# Design review: a nanobody against a bacterial DUF1841 family protein

Target, a bacterial DUF1841 family protein: MSDSKKRNPQKPYKGVSSALVEGEHSPALQAVLLEAVDNQIAHLNPPEVKATFDRLRSEGFSEEDARRLIGAILVSEVFDILKNDEPYNEARYVAALNRLPKMPWD

Starting nanobody, numbered sequentially along the chain: DVQLQASGGGSVQAGGSLRLSCVASQNISGIKQVGWYRQVPGSQRERVALILLTMTFYAGSVEGRFTISRDNAKNSIYLQMNNLKPEDSAVYYCRAWDENDYWGQGTQVTVSS

A model of the two together, with the target as the first chain:
Amino acid sequence: MSDSKKRNPQKPYKGVSSALVEGEHSPALQAVLLEAVDNQIAHLNPPEVKATFDRLRSEGFSEEDARRLIGAILVSEVFDILKNDEPYNEARYVAALNRLPKMPWD
Amino acid sequence: DVQLQASGGGSVQAGGSLRLSCVASQNISGIKQVGWYRQVPGSQRERVALILLTMTFYAGSVEGRFTISRDNAKNSIYLQMNNLKPEDSAVYYCRAWDENDYWGQGTQVTVSS
Repeated sequence: MSDSKKRNPQKPYKGVSSALVEGEHSPALQAVLLEAVDNQIAHLNPPEVKATFDRLRSEGFSEEDARRLIGAILVSEVFDILKNDEPYNEARYVAALNRLPKMPWD
Repeated sequence: DVQLQASGGGSVQAGGSLRLSCVASQNISGIKQVGWYRQVPGSQRERVALILLTMTFYAGSVEGRFTISRDNAKNSIYLQMNNLKPEDSAVYYCRAWDENDYWGQGTQVTVSS
């Protein structure tokens, strides 16, 4: 791990407007969410993201597909937080991750 | 039991910069949702910037000009405000939020044309 990247907010990546989150599949939002998934994996925050990534890889999903599946769960959590000004619910996020590749709407 | 102390406000001319700081009285590294809000008298408080996990989100009016960051070793949350405009004038509040909701006391930012 490079020393310049140990501090999570040291060099923040470009954020997105809260209004763009409502378009869950916009290219700008997708890029932010995929980068967020990579950061969660790298920093084990929460550690269940890396565990889920590794599990999906062992089940035959490509790296890209595993990242996109996790990203879809993350966008759902972010949407609720931003739309409703709700607290982050880690237990709900983790529960949804554990059910992948089955999505919450299935 | 967590107290947030906001500082760094002041008066600047349009186009100027300010850096707001928010220091927590206790360790907040486990709080994964922190942000800055602002309020103009007579209006509702609006979310300006948010860190959620490792992601950052900004109000459209400040995107590209403001940067939120945090330093967990210093129990601090920051807002770097560049290219300030008169409409950015407000009281700015920091927030740290999980099952408990903690707010700073606010720091005034005044931008003159």

Every structure and outcome here reflects a computational prediction of the interface, and none was measured in a laboratory.

## L53K and F57S

With L53K and F57S in CDR2, the mutant came out far behind the starting design in the prediction. L53 had rested against target Y88, and F57 against target V16, V21, V78 and L82. The mutant could not be placed reliably, perhaps because a charged lysine and a small polar serine suited these largely nonpolar surfaces poorly.

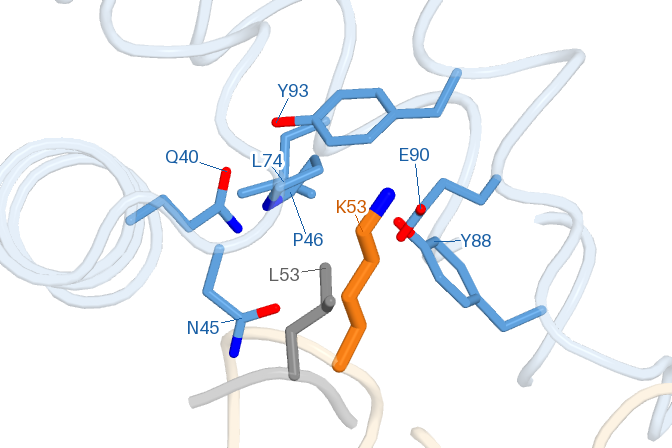
L53K overlaid on the parent's pose near target Q40, P46 and Y88, with the old side chain gray, the new one orange and target residues blue. These views use one predicted model apiece and draw its polar contacts as dashes; some don't hold up in repeat predictions, and the text doesn't count them.

## L53F and W97Q

The modelled interface improved with L53F in CDR2 and W97Q in CDR3. F53 kept the leucine's contact with target Y88 and also reached Q40 and P46, while Q97 only grazed target P87, where tryptophan had covered D85, E86 and P87. The broader ring at 53 plausibly outweighed that loss, although the replacements were not separated. This mutant became the parent.

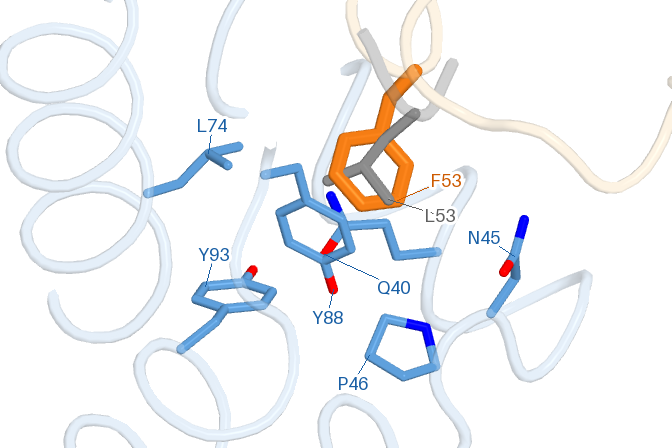
L53F beside target Q40, P46 and Y88.

## L52F and Y58W

The CDR2 pair L52F and Y58W came out ahead in the prediction. L52 had touched target I81 and Y88, and F52 added the helical residues L74, E77 and V78. Y58 had only brushed target G15 and V16, whereas W58 lay along the G15–S17 strand and formed backbone hydrogen bonds with V16 and S18.

The pose shifted, bringing binder Q33 against target I81 and binder F57 against target V21. Either larger ring may have helped by filling spare room, and both were carried into the new parent.

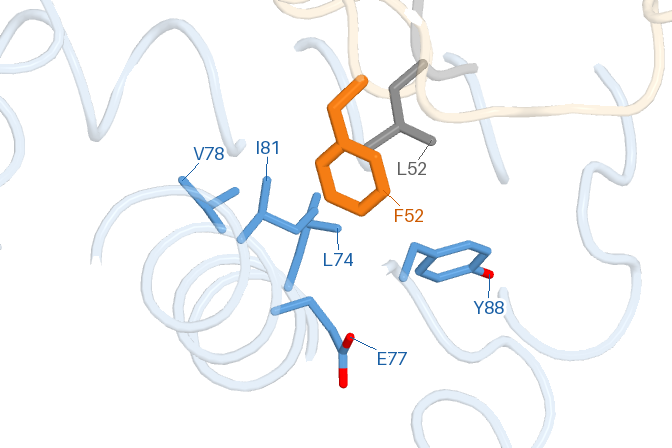
L52F among target L74, E77, V78, I81 and Y88.

## Q33N and W58Y

Combining Q33N in CDR1 with W58Y was predicted to be severely damaging. Binder Q33 had contacted target I81 and hydrogen-bonded to the Y88 backbone. In the mutant's different pose, the shorter N33 merely skimmed target W105, and Y58 had no consistent contact. Both replacements may have weakened anchors for the parent's orientation.

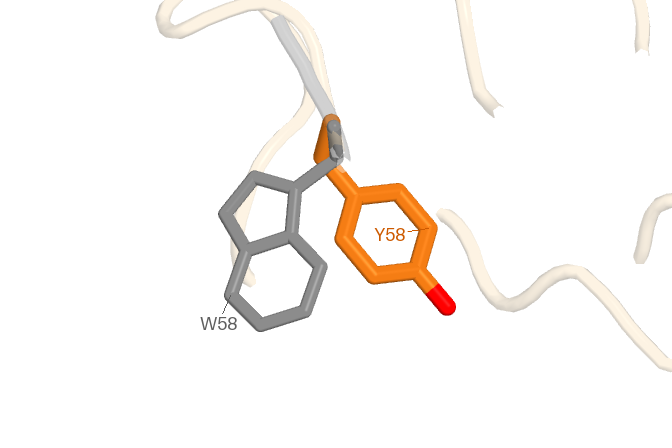
W58Y with the old binder overlaid on the new pose, where no target residue is close enough to be drawn.

## F52W and F53M

F52W with F53M left the mutant far behind in the prediction. W52 met the same target residues as F52, while M53 kept target Q40 and Y88 but lost N45 and P46. Binder T56 gained target Y13, but binder T54 lost N39 and binder M55 lost L74 and V78. The bulkier indole may have displaced its neighbors, or the flexible methionine may have supported the loop less well.

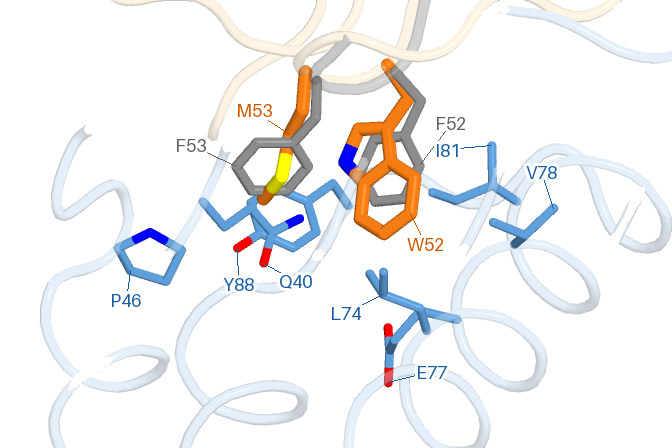
F52W and F53M near target Q40, P46, V78, I81 and Y88.

## F57I and D98I

The modelled interface deteriorated sharply with F57I and the CDR3 replacement D98I. No dependable pose emerged. Binder D98 had hardly touched target P87, so suspicion fell more on position 57, where a branched isoleucine might not span the patch from target V16 and V21 to V78 and L82.

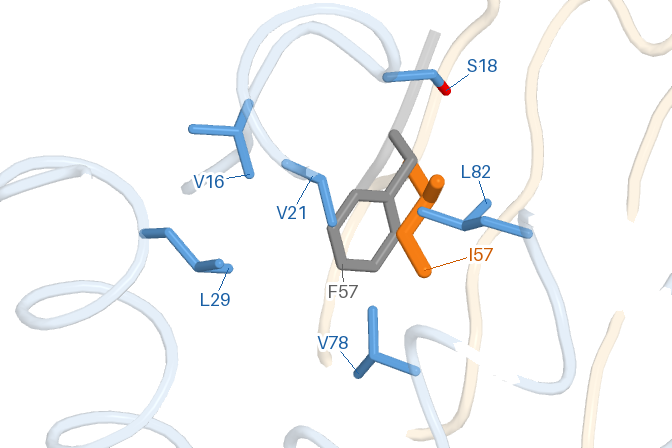
F57I overlaid on the parent's pose near target V16, V21, V78 and L82.

## F52M and F53V

Replacing both rings, through F52M and F53V, was predicted to be damaging. M52 retained only target I81 and Y88, and V53 only Y88. Contacts of binder Q33, T54 and M55 with target I81, N39 and V32, respectively, also disappeared. Hydrophobicity alone apparently could not substitute for the reach and flat faces of phenylalanine.

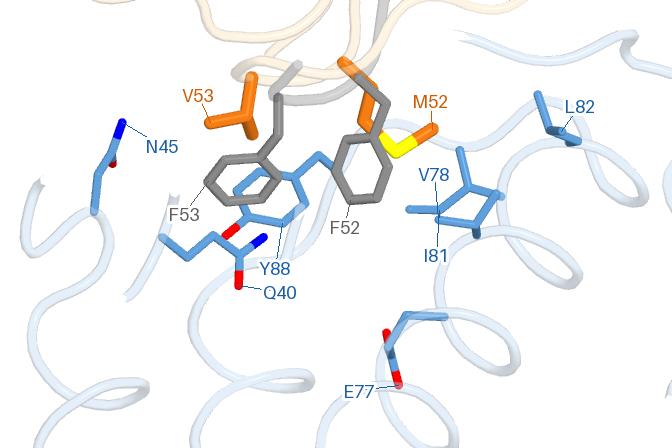
F52M and F53V near target Q40, V78, I81 and Y88.

## F53L and W58Y

Restoring two starting residues with F53L and W58Y put the mutant far behind in the prediction. The binder adopted another pose, with L53 against target L20, V75, S76 and F79 instead of the Y88 region, and Y58 without a lasting contact. Both residues had been compatible with the original site in the starting design, so their effect probably depended on context, including F52.

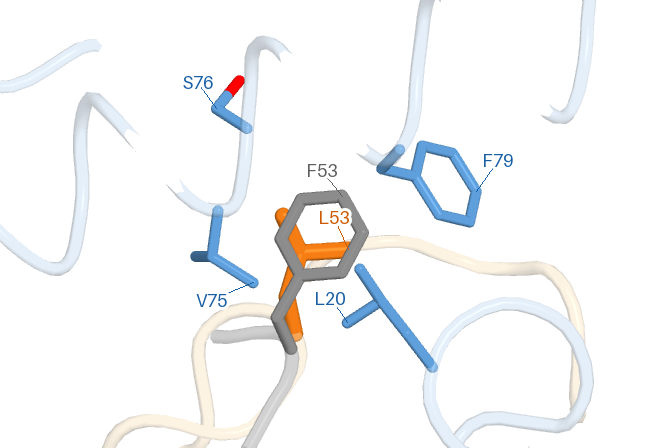
F53L near target L20, V75, S76 and F79, with the old binder overlaid on the new pose.

## F57Y and R95Y

F57Y, together with R95Y in CDR3, was predicted to be highly damaging. The mutant's placement was uncertain. Tyrosine at 57 brought a hydroxyl to a ring that had sat among target valines and a leucine, while tyrosine at 95 removed the positive charge that had paired with target D85. Either could have been costly.

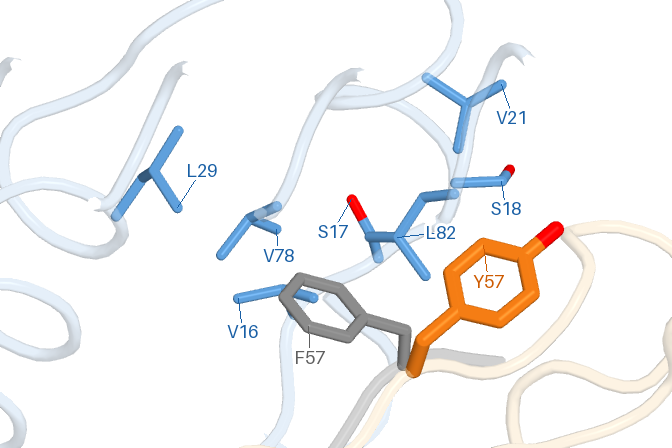
F57Y near target V16, V21, V78 and L82.

## F57V and R95Y

Pairing F57V with R95Y also made the modelled interface deteriorate greatly. Again there was no trustworthy pose. Valine was probably too short to cover the target patch beneath F57, but the salt bridge to target D85 was also forfeited, so the two causes could not be distinguished.

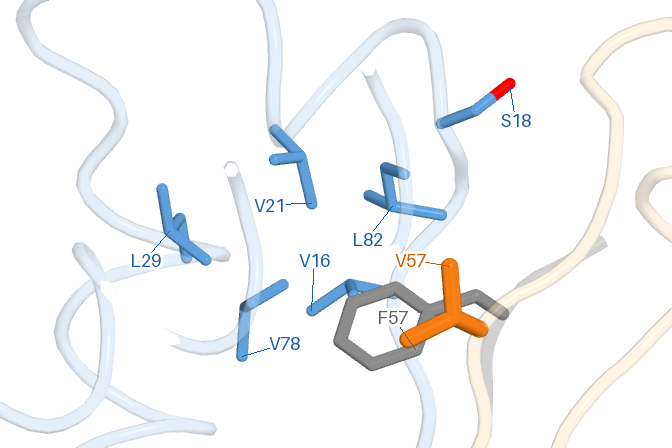
F57V near target V16, V21, V78 and L82.

## L50V and F53W

The mutant carrying L50V and F53W in CDR2 came out far behind in the prediction. L50 had made only glancing contact with target I81 and L82, and F53 had sat against target Q40, N45, P46 and Y88. Tryptophan may have been too large there, or valine may have altered the loop's support, but without a credible pose neither explanation could be checked.

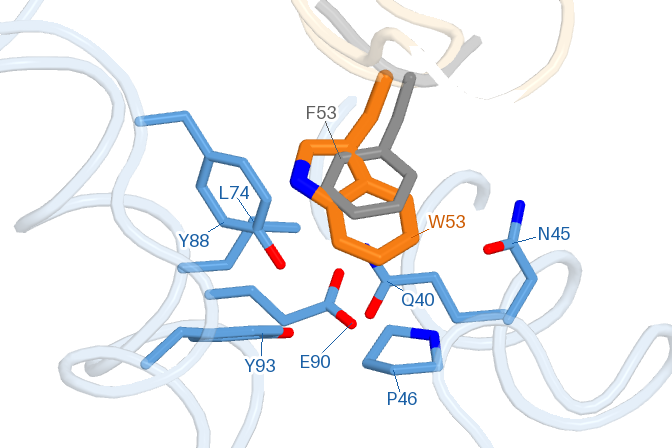
F53W overlaid on the parent's pose near target Q40, N45, P46 and Y88.

## F53L and W58Q

For F53L with W58Q, the modelled interface deteriorated steeply. The pose changed, L53 again settled on target L20, V75, S76 and F79, and Q58 made no persistent contact. Glutamine can form the same backbone hydrogen bonds as tryptophan, so the indole's packing may have helped hold that backbone against target V16 and S18, although F53L could also have contributed.

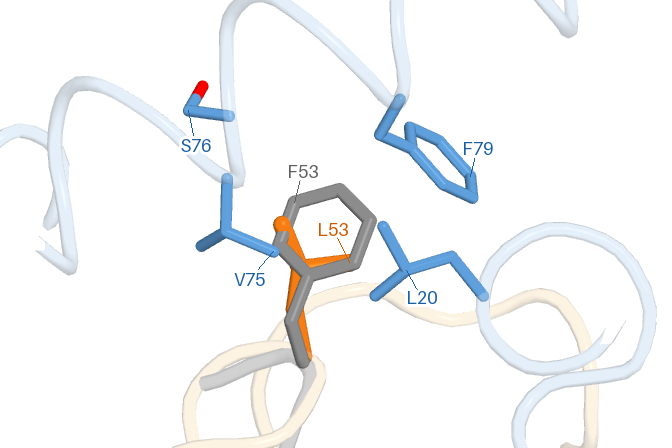
F53L beside target L20, V75, S76 and F79, with the old binder superimposed on the new pose.

## W58Y and E99D

W58Y and the CDR3 replacement E99D were predicted to be very damaging together. No pose could be assigned with confidence. Binder E99 had lacked any regular target contact and aspartate preserved its charge, which pointed toward the loss of W58 along the target's G15–S17 strand as the likelier cause.

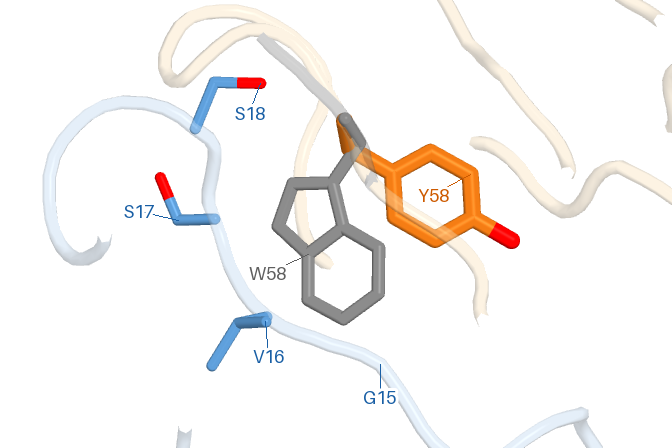
W58Y overlaid on the parent's pose near target G15, V16, S17 and S18.

## F52L and F57L

With F52L and F57L, the mutant fell behind the parent in the prediction. L52 touched only target I81 and Y88, while L57 kept target V78 and L82 but no longer reached V16 or V21. Binder T54 gained a hydrogen bond to target N39, but binder Q33 and F53 lost I81 and N45, respectively. Leucine at 57 seemed able to cover just one side of its patch.

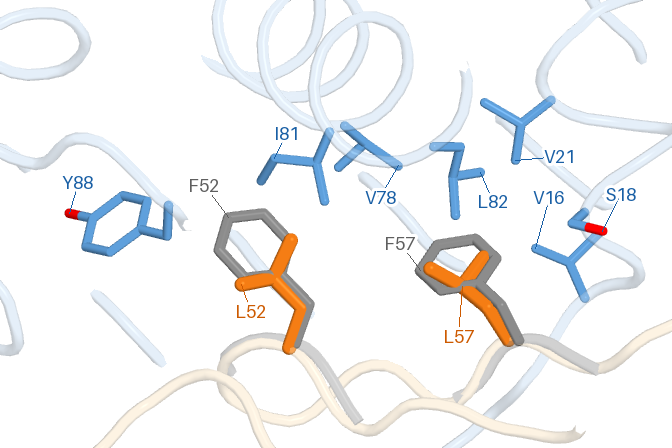
F57L and F52L near target V16, V21, V78, I81 and L82.

## T54Q and Q97L

T54Q in CDR2 and Q97L in CDR3 were predicted to be advantageous. The longer Q54 kept threonine's contact with target N39 and added A36 on the same helix. L97 settled against target P87, which glutamine had only grazed, a reasonable match of nonpolar surfaces. Binder Y37 gained packing against target D85, while binder M55 lost target L33. Neither replacement could be credited alone, and both passed into the new parent.

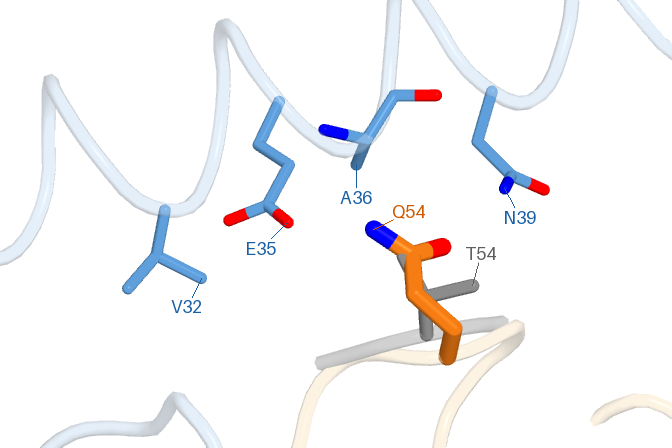
T54Q beside target V32, E35, A36 and N39.

## F53L and T56L

The modelled interface deteriorated when F53L was joined by T56L in CDR2. L53 kept target Y88 but gave up N45 and P46. L56 preserved threonine's contacts with target Y13 and V16 and added packing and a backbone hydrogen bond with K14. Binder Q54 also reached target Y13, while binder R47 lost its hydrogen bond to the I81 backbone. The gains apparently failed to offset the losses.

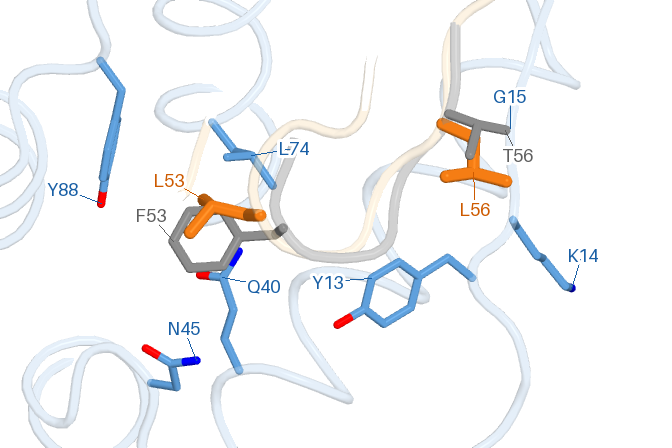
F53L and T56L near target Y13, K14, N45 and Y88.

## F52L and Q54D

F52L with Q54D was predicted to be tolerated, finishing about level with the parent, which was retained. L52 lost target L74, E77 and V78, and binder Q33 and R47 lost their contacts with target I81. D54 still touched target A36 and N39 and gained a hydrogen bond to N39, but placed a negative charge near target E35. That bond may have compensated, though the contacts did not fully explain the even outcome.

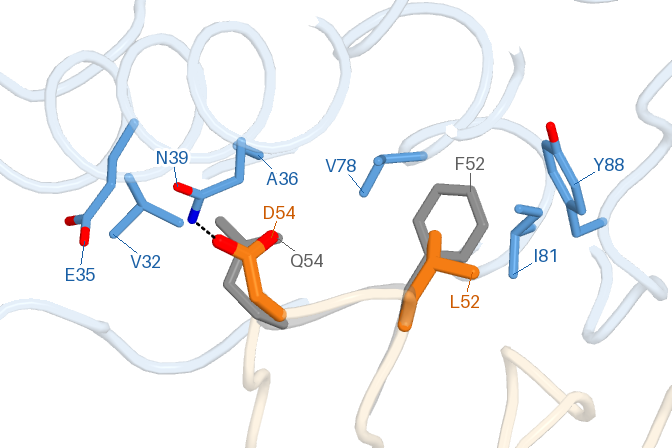
Q54D and F52L near target E35, A36, N39, I81 and Y88.

## The final design

The best design was the T54Q and Q97L mutant, which differed from the start by L52F, L53F, T54Q, Y58W and W97L. It came out far ahead of the starting design in the prediction, with a confidently modelled interface.

Final nanobody: DVQLQASGGGSVQAGGSLRLSCVASQNISGIKQVGWYRQVPGSQRERVALIFFQMTFWAGSVEGRFTISRDNAKNSIYLQMNNLKPEDSAVYYCRALDENDYWGQGTQVTVSS

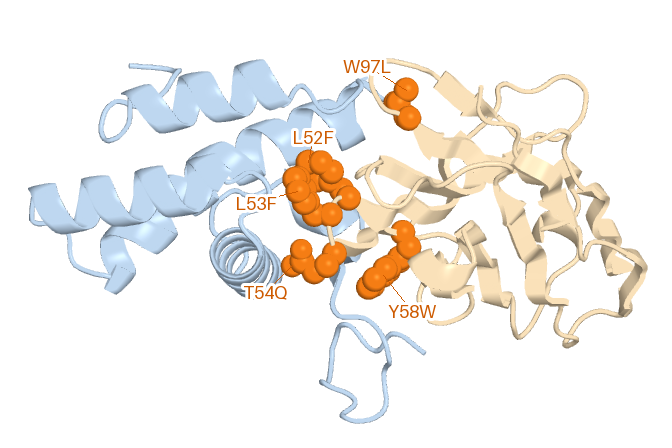
The final complex, with the target pale blue, the binder pale orange and side chains that differ from the start as orange spheres.

## What the predictions favor against this target

The predictions favored an aromatic CDR2: F57 spanning target V16, V21, V78 and L82, W58 along the G15–S17 strand, and F53 against N45, P46 and Y88. Phenylalanine at 52 covered the target helix around V78 most usefully, although leucine was tolerated alongside D54. Binder M55 supplied further nonpolar packing against target V32, A36, L74 and V78.

Around this core, the favored design placed a polar residue at 54 beside target N39 and leucine at 97 on target P87. Binder R47 and R95 formed salt bridges with target D85, and binder Y37 hydrogen-bonded to it. In CDR1, K32 paired with target E90, and Q33 bonded to the target backbone at E86 and Y88. Of these polar anchors, only Q33 and R95 were varied.

Because replacements always came in pairs, the warnings are inferences. The predictions argued against replacing F53, F57 or W58, even with another aromatic residue, and gave no support to tryptophan at 52, a shorter side chain at 33 or removal of the positive charge at 95.